Design review: a two-helix minibinder against the flagellar protein FlgN

The target is FlgN from Eubacteriales, a protein known as a chaperone in flagellar assembly. Its sequence, possibly one domain of the full protein, is: MGEKSKDMIIKIQSLLEEKKAALEEIYELTLGQKNDIENNEGENLHGFIDKKQVEIDKIKKIDEDFEEAAKLLKEELQIESFESISVADYPEFKNIKDLITDIMDLARSIMELEEQNKIKVQNLIDDIKKDIKMVNSGQKFLKAYDKPNINISGIYIDSKK

The binder is a 69-residue minibinder, and the starting design is: MDDDERFKISSVIFLQFALKFYREVAKAVAKKAKKSDDDDESAAASIKELEEAIEEYEEALDSVDEVEE

Predicted structure:
Amino acid sequence: MGEKSKDMIIKIQSLLEEKKAALEEIYELTLGQKNDIENNEGENLHGFIDKKQVEIDKIKKIDEDFEEAAKLLKEELQIESFESISVADYPEFKNIKDLITDIMDLARSIMELEEQNKIKVQNLIDDIKKDIKMVNSGQKFLKAYDKPNINISGIYIDSKK
Amino acid sequence: MDDDERFKISSVIFLQFALKFYREVAKAVAKKAKKSDDDDESAAASIKELEEAIEEYEEALDSVDEVEE
């Protein structure tokens, strides 16, 4: 088609390459979180969280720029979706479709890894909750002890029934 | 909405909620480390805060997943 469409395609390829790189970094950071949870009780989570937020913010900006560029290209080509484009008819789209596939596969891999990490983190949280439940049981005993049965040591079996 | 738009919206939202969840976990881990030498009243207050954070995160995840369907 025209030179304008080719420039739009190049811009979109660059944005998708940047998004793929940011997701690759998020994947590596998520593996680092897994190691921290498993080996350091999550002691270093703040560092991984901060670095992942930087990459997520990059992706938000990239997605804004992609949406604008994709809208303009769809208008130029008179299409509603890039998925409707045949690579046989438009060979220039092969790299774009490959990048989108790579990005979707990578995002799914990150989601699967996050689900694994959620399970491991829940075990850590459950241990914290167990310790807290022991404290609450002690508070229940203190409340019952404050009731004015004056027998402290010779605990008669009250009619709880 | 096509696959790349749907997955874009879903994955960015999921990543942001997962990160919010991890921030609450990091707070709980830090409180546990500090608390190991401290009083029981602070521990009881921390339970409520942690339970609320977990529930909010799980509800947010459920809402995102249901939008996909």

Both the structures and the binding outcomes below were computed from predicted models, not measured.

The site lies mostly on target helices. It mixes nonpolar residues such as Ile49, Ile56, Met104, Met111, Val121 and Ile125 with many charged ones, including Lys52, Lys74, Glu83, Glu114 and Lys118. Binder helix 1 supplied most of the starting contacts. Phe7 and Phe14 met target Met111, Leu19 sat among target Ile49, Lys52, Gln53 and Ile56, and Phe21 lay against target Lys118 and Val121. Binder helix 2 added nonpolar contacts through Ile47, Leu50 and Ile54. Each design below was compared with the baseline, meaning the best design so far.

1. The first design combined Ser10Ala and Leu19Tyr, both on binder helix 1. The effect of the pair on binding was predicted to be detrimental. In the baseline, Ser10 had no steady target contact, while Leu19 touched target Ile49, Lys52, Gln53 and Ile56. The model did not settle on a reliable placement for the changed binder, so no contacts were available to explain the loss or divide it between the mutations. The baseline stayed as it was.

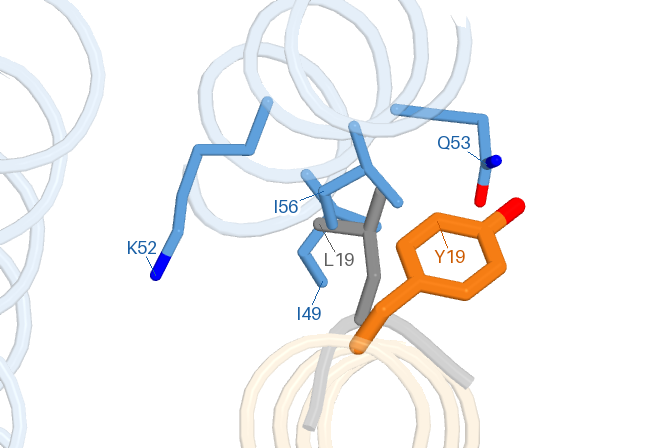
Leu19Tyr, with the old side chain in gray, the new one in orange and target residues Ile49, Lys52, Gln53 and Ile56 in blue. Only one of the repeated predictions is pictured each time, with dashes for its possible hydrogen bonds; only those that persist from model to model count as bonds in the text.

2. Val29Ile lengthened a nonpolar side chain near the end of binder helix 1. With this mutation made, binding to the target was predicted to be comparable. Val29 had only marginal contact with target Glu41, Gly42 and Leu124; Ile29 rested on Gly42. The binder also shifted, and contacts from Lys8 to target Asp63 and from Val25 to target Leu45 were lost. The small local gain may have been offset by those losses. The mutation was not carried forward.

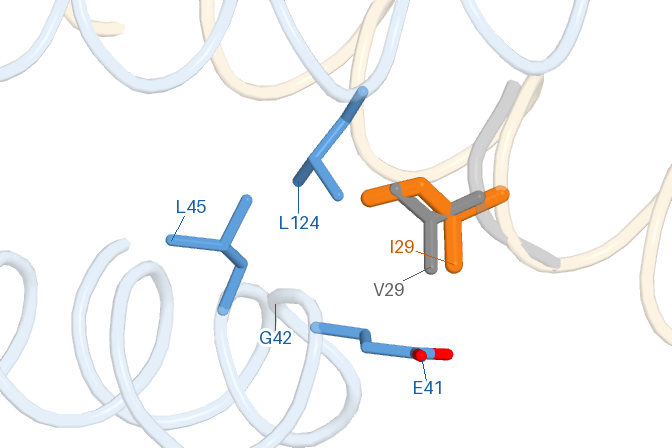
Val29Ile near target residues Glu41, Gly42, Leu45 and Leu124.

3. Tyr22Met replaced an aromatic, hydroxyl-bearing side chain in the middle of binder helix 1. Variant Tyr22Met, scored against the target: a large predicted gain in affinity. Tyr22 had touched target Gln33, Ile49 and Glu114 and hydrogen-bonded to Glu114. Met22 gave up that bond and instead met target Ile37, Ile49, Asn117 and Val121. A plausible reason is that a flexible, nonpolar side chain suits this largely nonpolar group better than tyrosine does. Elsewhere, Ala18 gained contact with target Glu114. Tyr22Met was carried forward into the new baseline.

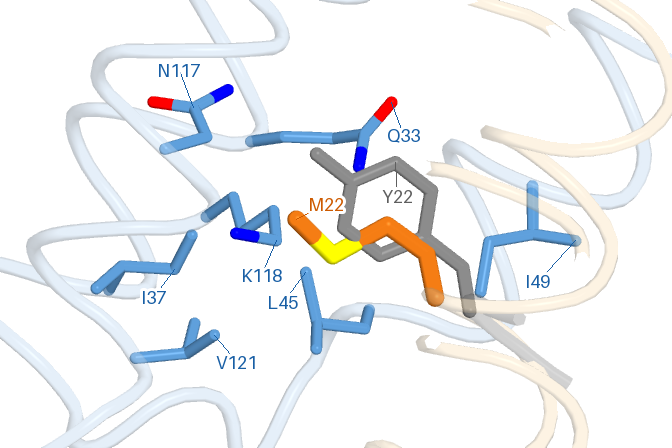
Tyr22Met among target residues Gln33, Ile37, Leu45, Ile49, Asn117, Lys118 and Val121.

4. The next design paired Lys8Phe, on binder helix 1, with Glu69Gln, at the binder's C-terminal end. The binding call for the pair against the target was a predicted gain. Lys8 had sat close to target Lys19, placing two positive charges near each other. Phe8 instead contacted target Leu16, Phe66, Ile100 and Ile103. Removing the repulsion and adding nonpolar contact probably helped. Residue 69 had no steady target contact before or after, although the pair does not strictly separate the two effects. Both mutations were carried forward.

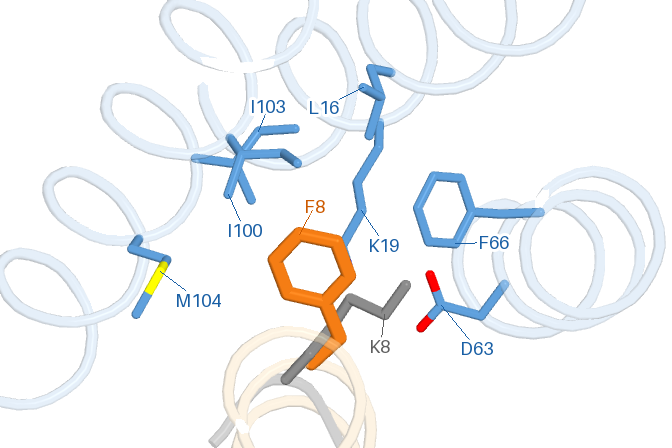
Lys8Phe with target residues Leu16, Lys19, Asp63, Phe66, Ile100, Ile103 and Met104.

5. Phe21Trp, on binder helix 1, was combined with Asp40Phe, at the start of binder helix 2. Relative to the baseline, the pair probably bound much worse, by prediction. Phe21 had contacted target Lys118, Val121 and Ile125; Trp21 kept the first two, gained Asn117 and lost Ile125. Phe40 reached target Ile132 and Val135, where Asp40 had only brushed Asn136. Against this, Arg23 lost its salt bridge with target Asp50, and the Tyr57 side chain lost its hydrogen bond to the backbone of target Glu114. The larger ring at position 21 may have fitted less well, but the pair leaves the cause open. The baseline was kept.

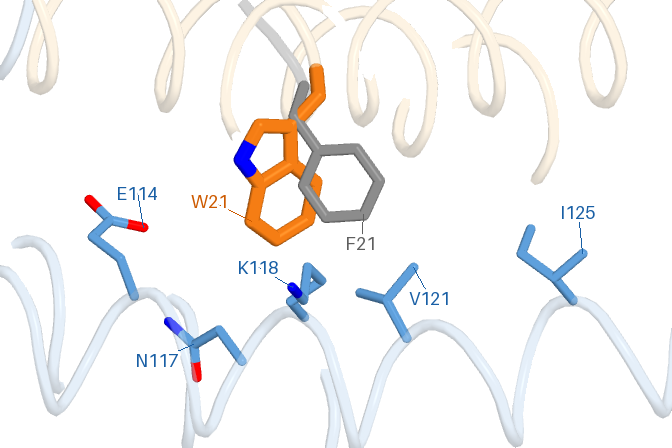
Phe21Trp beside target residues Glu114, Asn117, Lys118, Val121 and Ile125.

6. Leu19Phe and Met22Gln changed two neighboring contact positions on binder helix 1. Evaluated together, they gave a binder predicted to bind much more weakly than the baseline. Phe19 kept target Lys52, Gln53 and Ile56 but lost Ile49. Gln22 formed hydrogen bonds with target Gln33, Lys52 and Glu114 and still touched Ile49, yet lost Ile37, Asn117 and Val121. New polar bonds may not have repaid the lost nonpolar contact, though neither mutation was tested alone. Neither was carried forward.

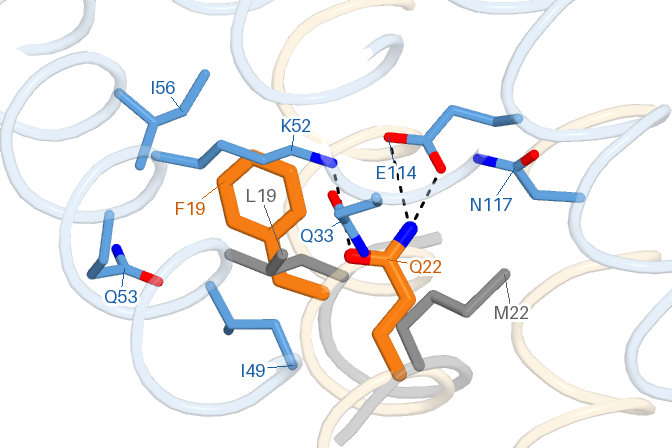
Leu19Phe and Met22Gln with target residues Gln33, Ile49, Lys52, Gln53, Ile56, Glu114 and Asn117.

7. Leu50Lys and Tyr57Asn both fell on binder helix 2. The effect of the pair on binding was predicted to be strongly detrimental. Leu50 had rested against target Ile125. Tyr57 had touched target Glu115 and Lys118, and its side chain had hydrogen-bonded to the backbone of Glu114 and Glu115. Neither replacement made a steady target contact. Contacts from Phe21 to target Ile125 and from Ala43 to target Ile132 also disappeared. Losing both anchors offers a likely explanation, without showing which mattered more. The baseline was unchanged.

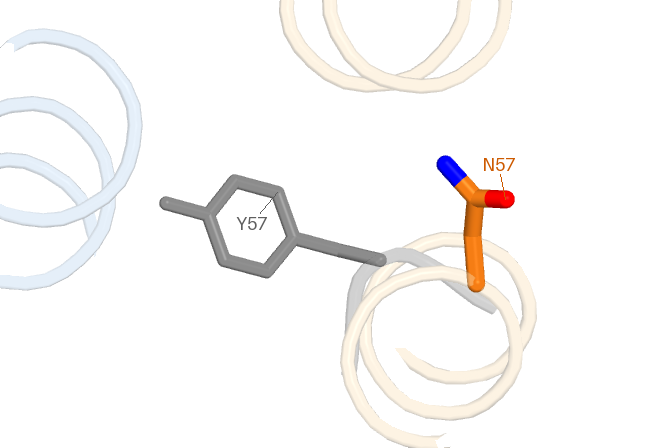
Tyr57Asn, with the old binder laid onto the new pose; no target residue is close enough to be drawn.

8. Ser11Lys and Phe21His were made together on binder helix 1. With both in place, binding to the target was predicted to be much poorer. Ser11 had made only slight contact with target Ala107 and Met111, and Lys11 had no steady contact. His21 kept only marginal contact with target Lys118 and Val121 and lost Ile125. The binder also shifted, costing Asp2 its contacts with target Ser81. Histidine is smaller and more polar than phenylalanine, which may explain part of the loss, but Ser11Lys was not separated from it. Neither mutation was kept.

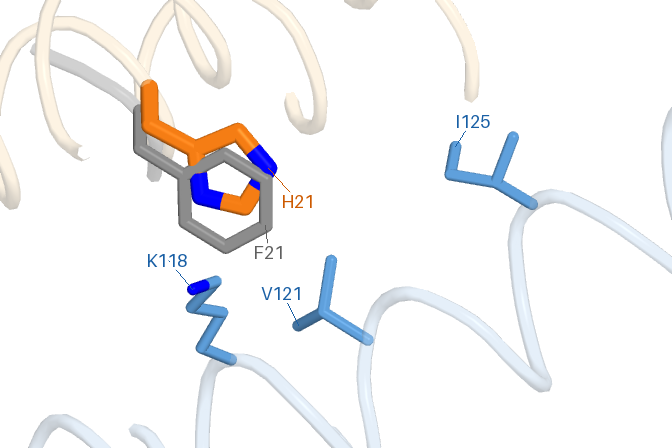
Phe21His opposite target residues Lys118, Val121 and Ile125.

9. Lys32Ile, late in binder helix 1, was paired with Asp40Thr on binder helix 2. Variant Lys32Ile with Asp40Thr, scored against the target: no predicted change in affinity. Lys32 had lain loosely near target Asp127, Ile128 and Asp131; Ile32 settled against Ile128. Residue 40 stayed marginal, near target Val135 and Asn136. Val25 gained target Leu45, while Phe21 lost target Ile125 and Ile47 lost target Ile132. These mixed changes are consistent with a neutral result. The baseline stood.

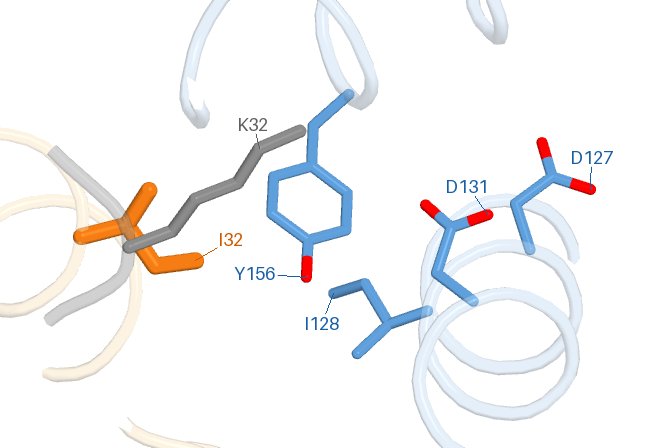
Lys32Ile near target residues Asp127, Ile128, Asp131 and Tyr156.

10. Leu61Phe enlarged a nonpolar side chain on binder helix 2. The binding call for Leu61Phe against the target was no predicted change. Leu61 had touched target Glu115, and Phe61 added Met111. Tyr57 also gained contact with target Glu114, and Glu58 with target Lys118. The contacts do not explain why these additions brought no predicted benefit. The mutation was not carried forward.

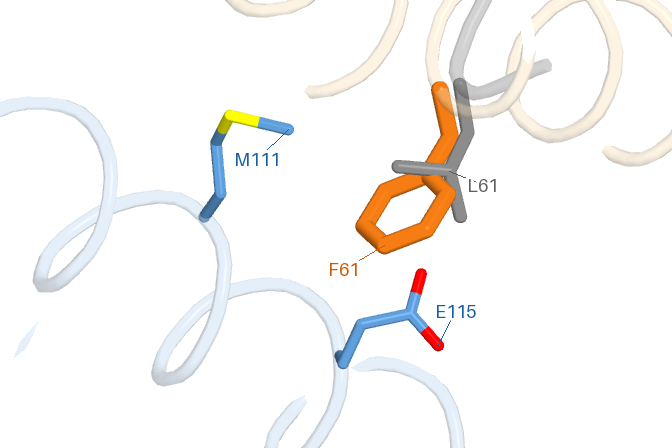
Leu61Phe against target residues Met111 and Glu115.

11. Phe7Leu removed an aromatic ring near the start of binder helix 1. Relative to the baseline, the variant probably bound worse, by prediction. Phe7 had covered target Met104 and Ala107; Leu7 retained only Met104. The Tyr57 side chain also lost its hydrogen bond to the backbone of target Glu114. The smaller side chain probably left less nonpolar contact in place. Phe7 was retained in the baseline.

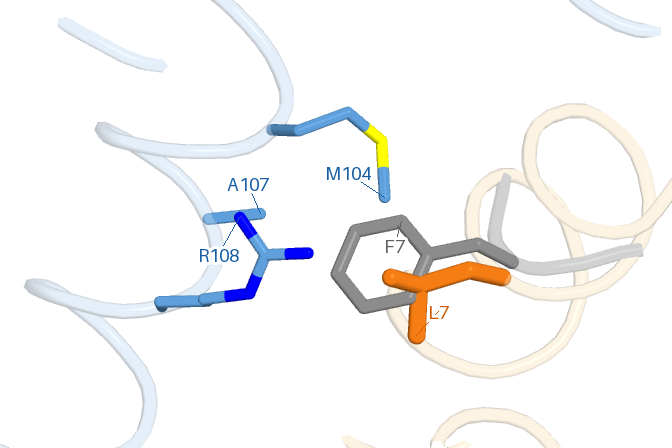
Phe7Leu beside target residues Met104, Ala107 and Arg108.

12. Asp4Lys and Phe14Leu were introduced together on binder helix 1. Evaluated as a pair, they gave a binder predicted to bind more weakly than the baseline. Asp4 had placed its negative charge near target Glu83 while touching Ile100. Lys4 formed a salt bridge with Glu83 and touched Met104 instead. Leu14 kept target Met111 but lost Glu114. Asp2 lost its salt bridge with target Lys74, and Phe21 lost target Val121. The improved charge match at position 4 may have been outweighed by losses elsewhere. The pair was set aside.

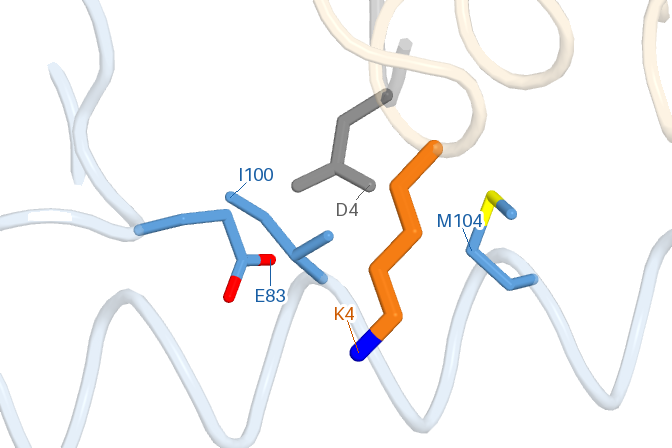
Asp4Lys facing target residues Glu83, Ile100 and Met104.

13. Ala18Val added bulk at a small residue on binder helix 1. The effect of Ala18Val on binding was predicted to be detrimental. Residue 18 touched target Glu114 before and after. Around it, Phe14 lost Glu114, Met22 lost target Ile37, and the Tyr57 side chain lost its hydrogen bond to the Glu114 backbone. The extra bulk may have disturbed these neighboring contacts. Ala18 stayed in the baseline.

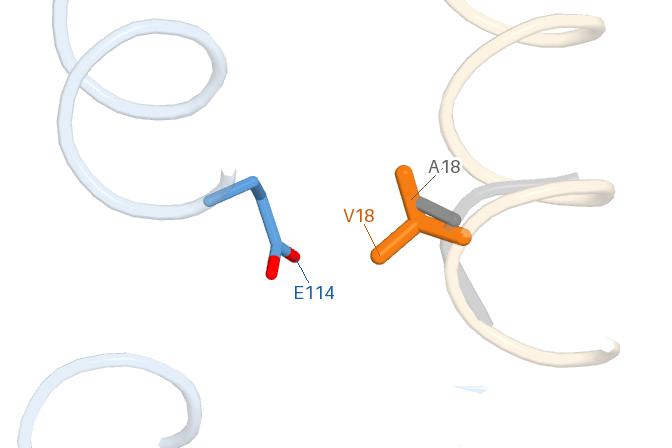
Ala18Val at target residue Glu114.

14. Leu19Glu, on binder helix 1, was combined with Glu58His, on binder helix 2. With both made, binding to the target was predicted to be comparable. Glu19 exchanged much of the nonpolar contact for a salt bridge with target Lys52 and a hydrogen bond to Gln33, although it also lay near the like charge of Glu114. His58 replaced a salt bridge to target Lys118 with a hydrogen bond. The new polar contacts at position 19 may have compensated for lost nonpolar ones. Neither mutation was carried forward.

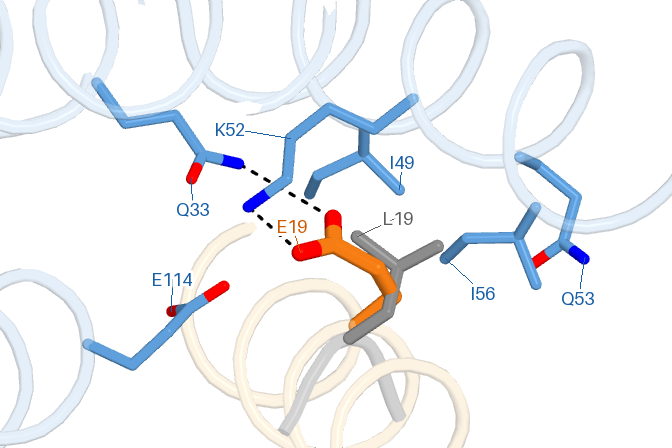
Leu19Glu among target residues Gln33, Ile49, Lys52, Gln53, Ile56 and Glu114.

15. Asp3Pro changed the beginning of binder helix 1. Variant Asp3Pro, scored against the target: no predicted change in affinity. Asp3 had sat near the like charge of target Glu83, and Pro3 made only slight contact there. Removing this repulsion apparently mattered little. The baseline remained in place.

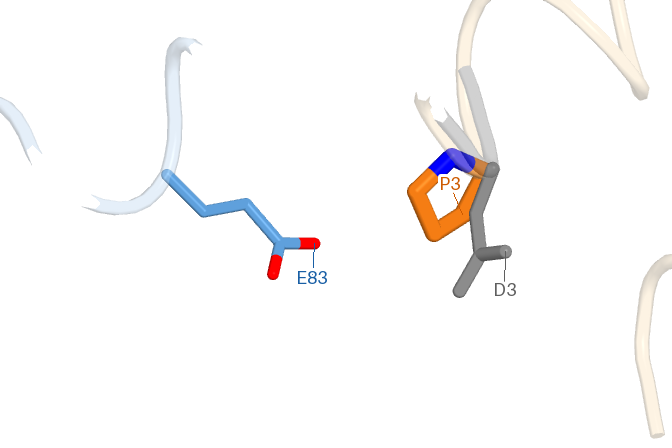
Asp3Pro near target residue Glu83.

16. Ser11Thr and Ala18Val were combined on binder helix 1. The binding call for the pair against the target was a predicted loss. Thr11 had only slight contact with target Ala107, and Val18 still touched target Glu114. Phe8, however, lost target Leu16, Phe66 and Ile100. That loss of nonpolar contact may account for the result, but the pair does not show which mutation caused it. Both were left out.

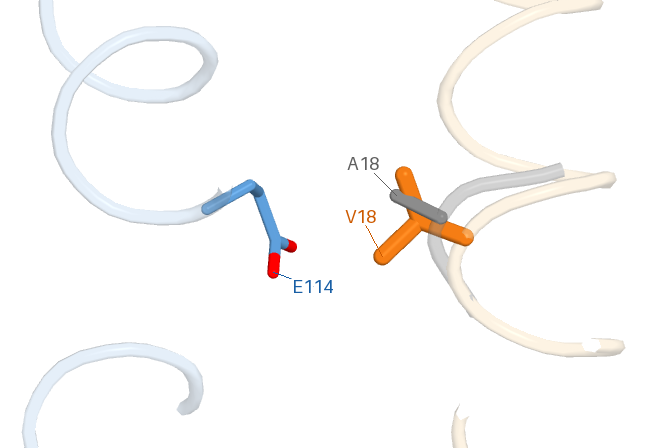
Ala18Val, made alongside Ser11Thr, at target residue Glu114.

17. Phe8Tyr added a hydroxyl group to the ring on binder helix 1. Relative to the baseline, the variant probably bound much worse, by prediction. Phe8 had contacted target Leu16, Phe66, Ile100 and Ile103. Tyr8 kept only Ile103 from that set and gained Lys19; Asp4 also lost Ile100. The added polar group probably suited this nonpolar pocket poorly. Phe8 was retained.

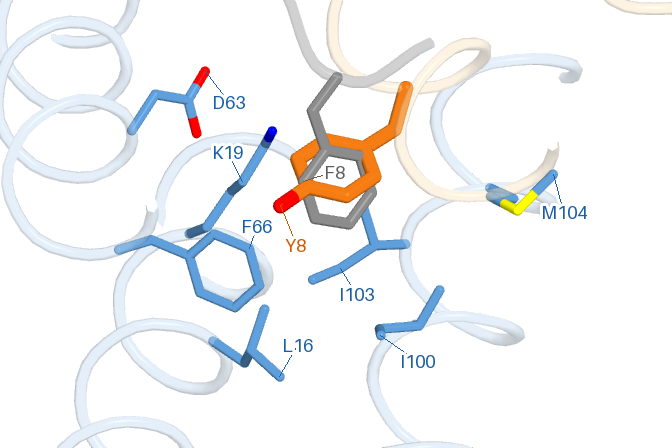
Phe8Tyr with target residues Leu16, Lys19, Asp63, Phe66, Ile100, Ile103 and Met104.

18. Val12Leu extended a nonpolar side chain on binder helix 1. Evaluated alone, it gave a binder predicted to bind as strongly as the baseline. Leu12 kept target Ile59 and added Lys60. Meanwhile, Gln16 lost hydrogen bonds to target Gln53 and Lys60, and Asp2 lost one to Ser81. The added contact may have been balanced by these losses. The mutation was not adopted.

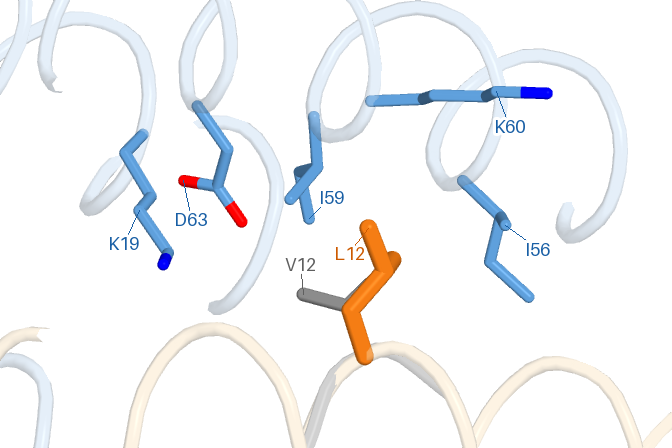
Val12Leu near target residues Lys19, Ile56, Ile59, Lys60 and Asp63.

19. Val29Ile was made again, now on the baseline carrying Met22, Phe8 and Gln69. The effect of Val29Ile on binding was predicted to be neutral. Val29 had touched target Glu43, whereas Ile29 met Gly42. Asp2 lost its contacts with target Ser81. The result agreed with the earlier test of this mutation, suggesting that the position tolerates either side chain. The baseline was unchanged.

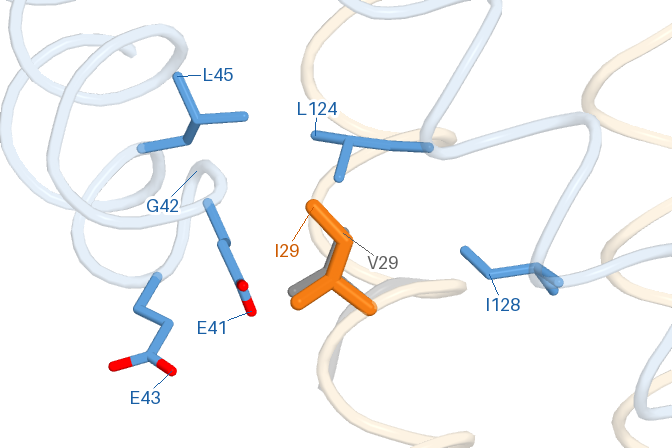
Val29Ile with target residues Glu41, Gly42, Glu43, Leu45, Leu124 and Ile128.

The overall best was the design from paragraph 4, which carries Tyr22Met, Lys8Phe and Glu69Gln. It was predicted to bind much better than the starting design, and its sequence is: MDDDERFFISSVIFLQFALKFMREVAKAVAKKAKKSDDDDESAAASIKELEEAIEEYEEALDSVDEVEQ

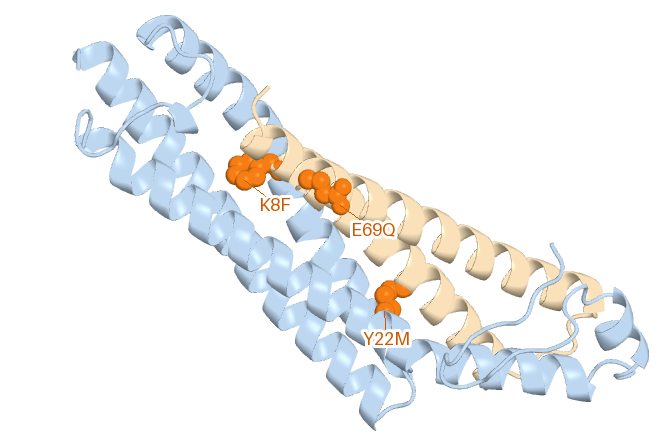
The whole final complex, with the target in pale blue, the binder in pale orange and the side chains that differ from the start as orange spheres.

What this target wants from a binder, according to the predictions, is a mostly nonpolar face on helix 1, supported by helix 2. Position 8 favors phenylalanine against target Leu16, Phe66, Ile100 and Ile103; tyrosine was much poorer there. Position 22 favors methionine over tyrosine, while glutamine appeared only in a much weaker pair. Position 7 favors phenylalanine over leucine. Position 18 favors alanine, since valine was predicted to be worse alone and again in a pair.

Phenylalanine is the safer choice at position 21, where tryptophan and histidine each appeared in much weaker pairs. Leu50 and Tyr57 on helix 2 also merit keeping, though their replacements were tested only together. Position 19 is less clear: tyrosine and phenylalanine appeared in losing pairs, but glutamate appeared in a neutral one, so leucine is not strictly required.

Positions 3, 12, 29 and 61 tolerated the single changes tried. The predictions favor avoiding a positive charge beside target Lys19, polar groups in the pocket around Phe8 and extra bulk at position 18. They also caution that a better local charge match, as with Asp4Lys, does not ensure a better binder when other contacts change with it.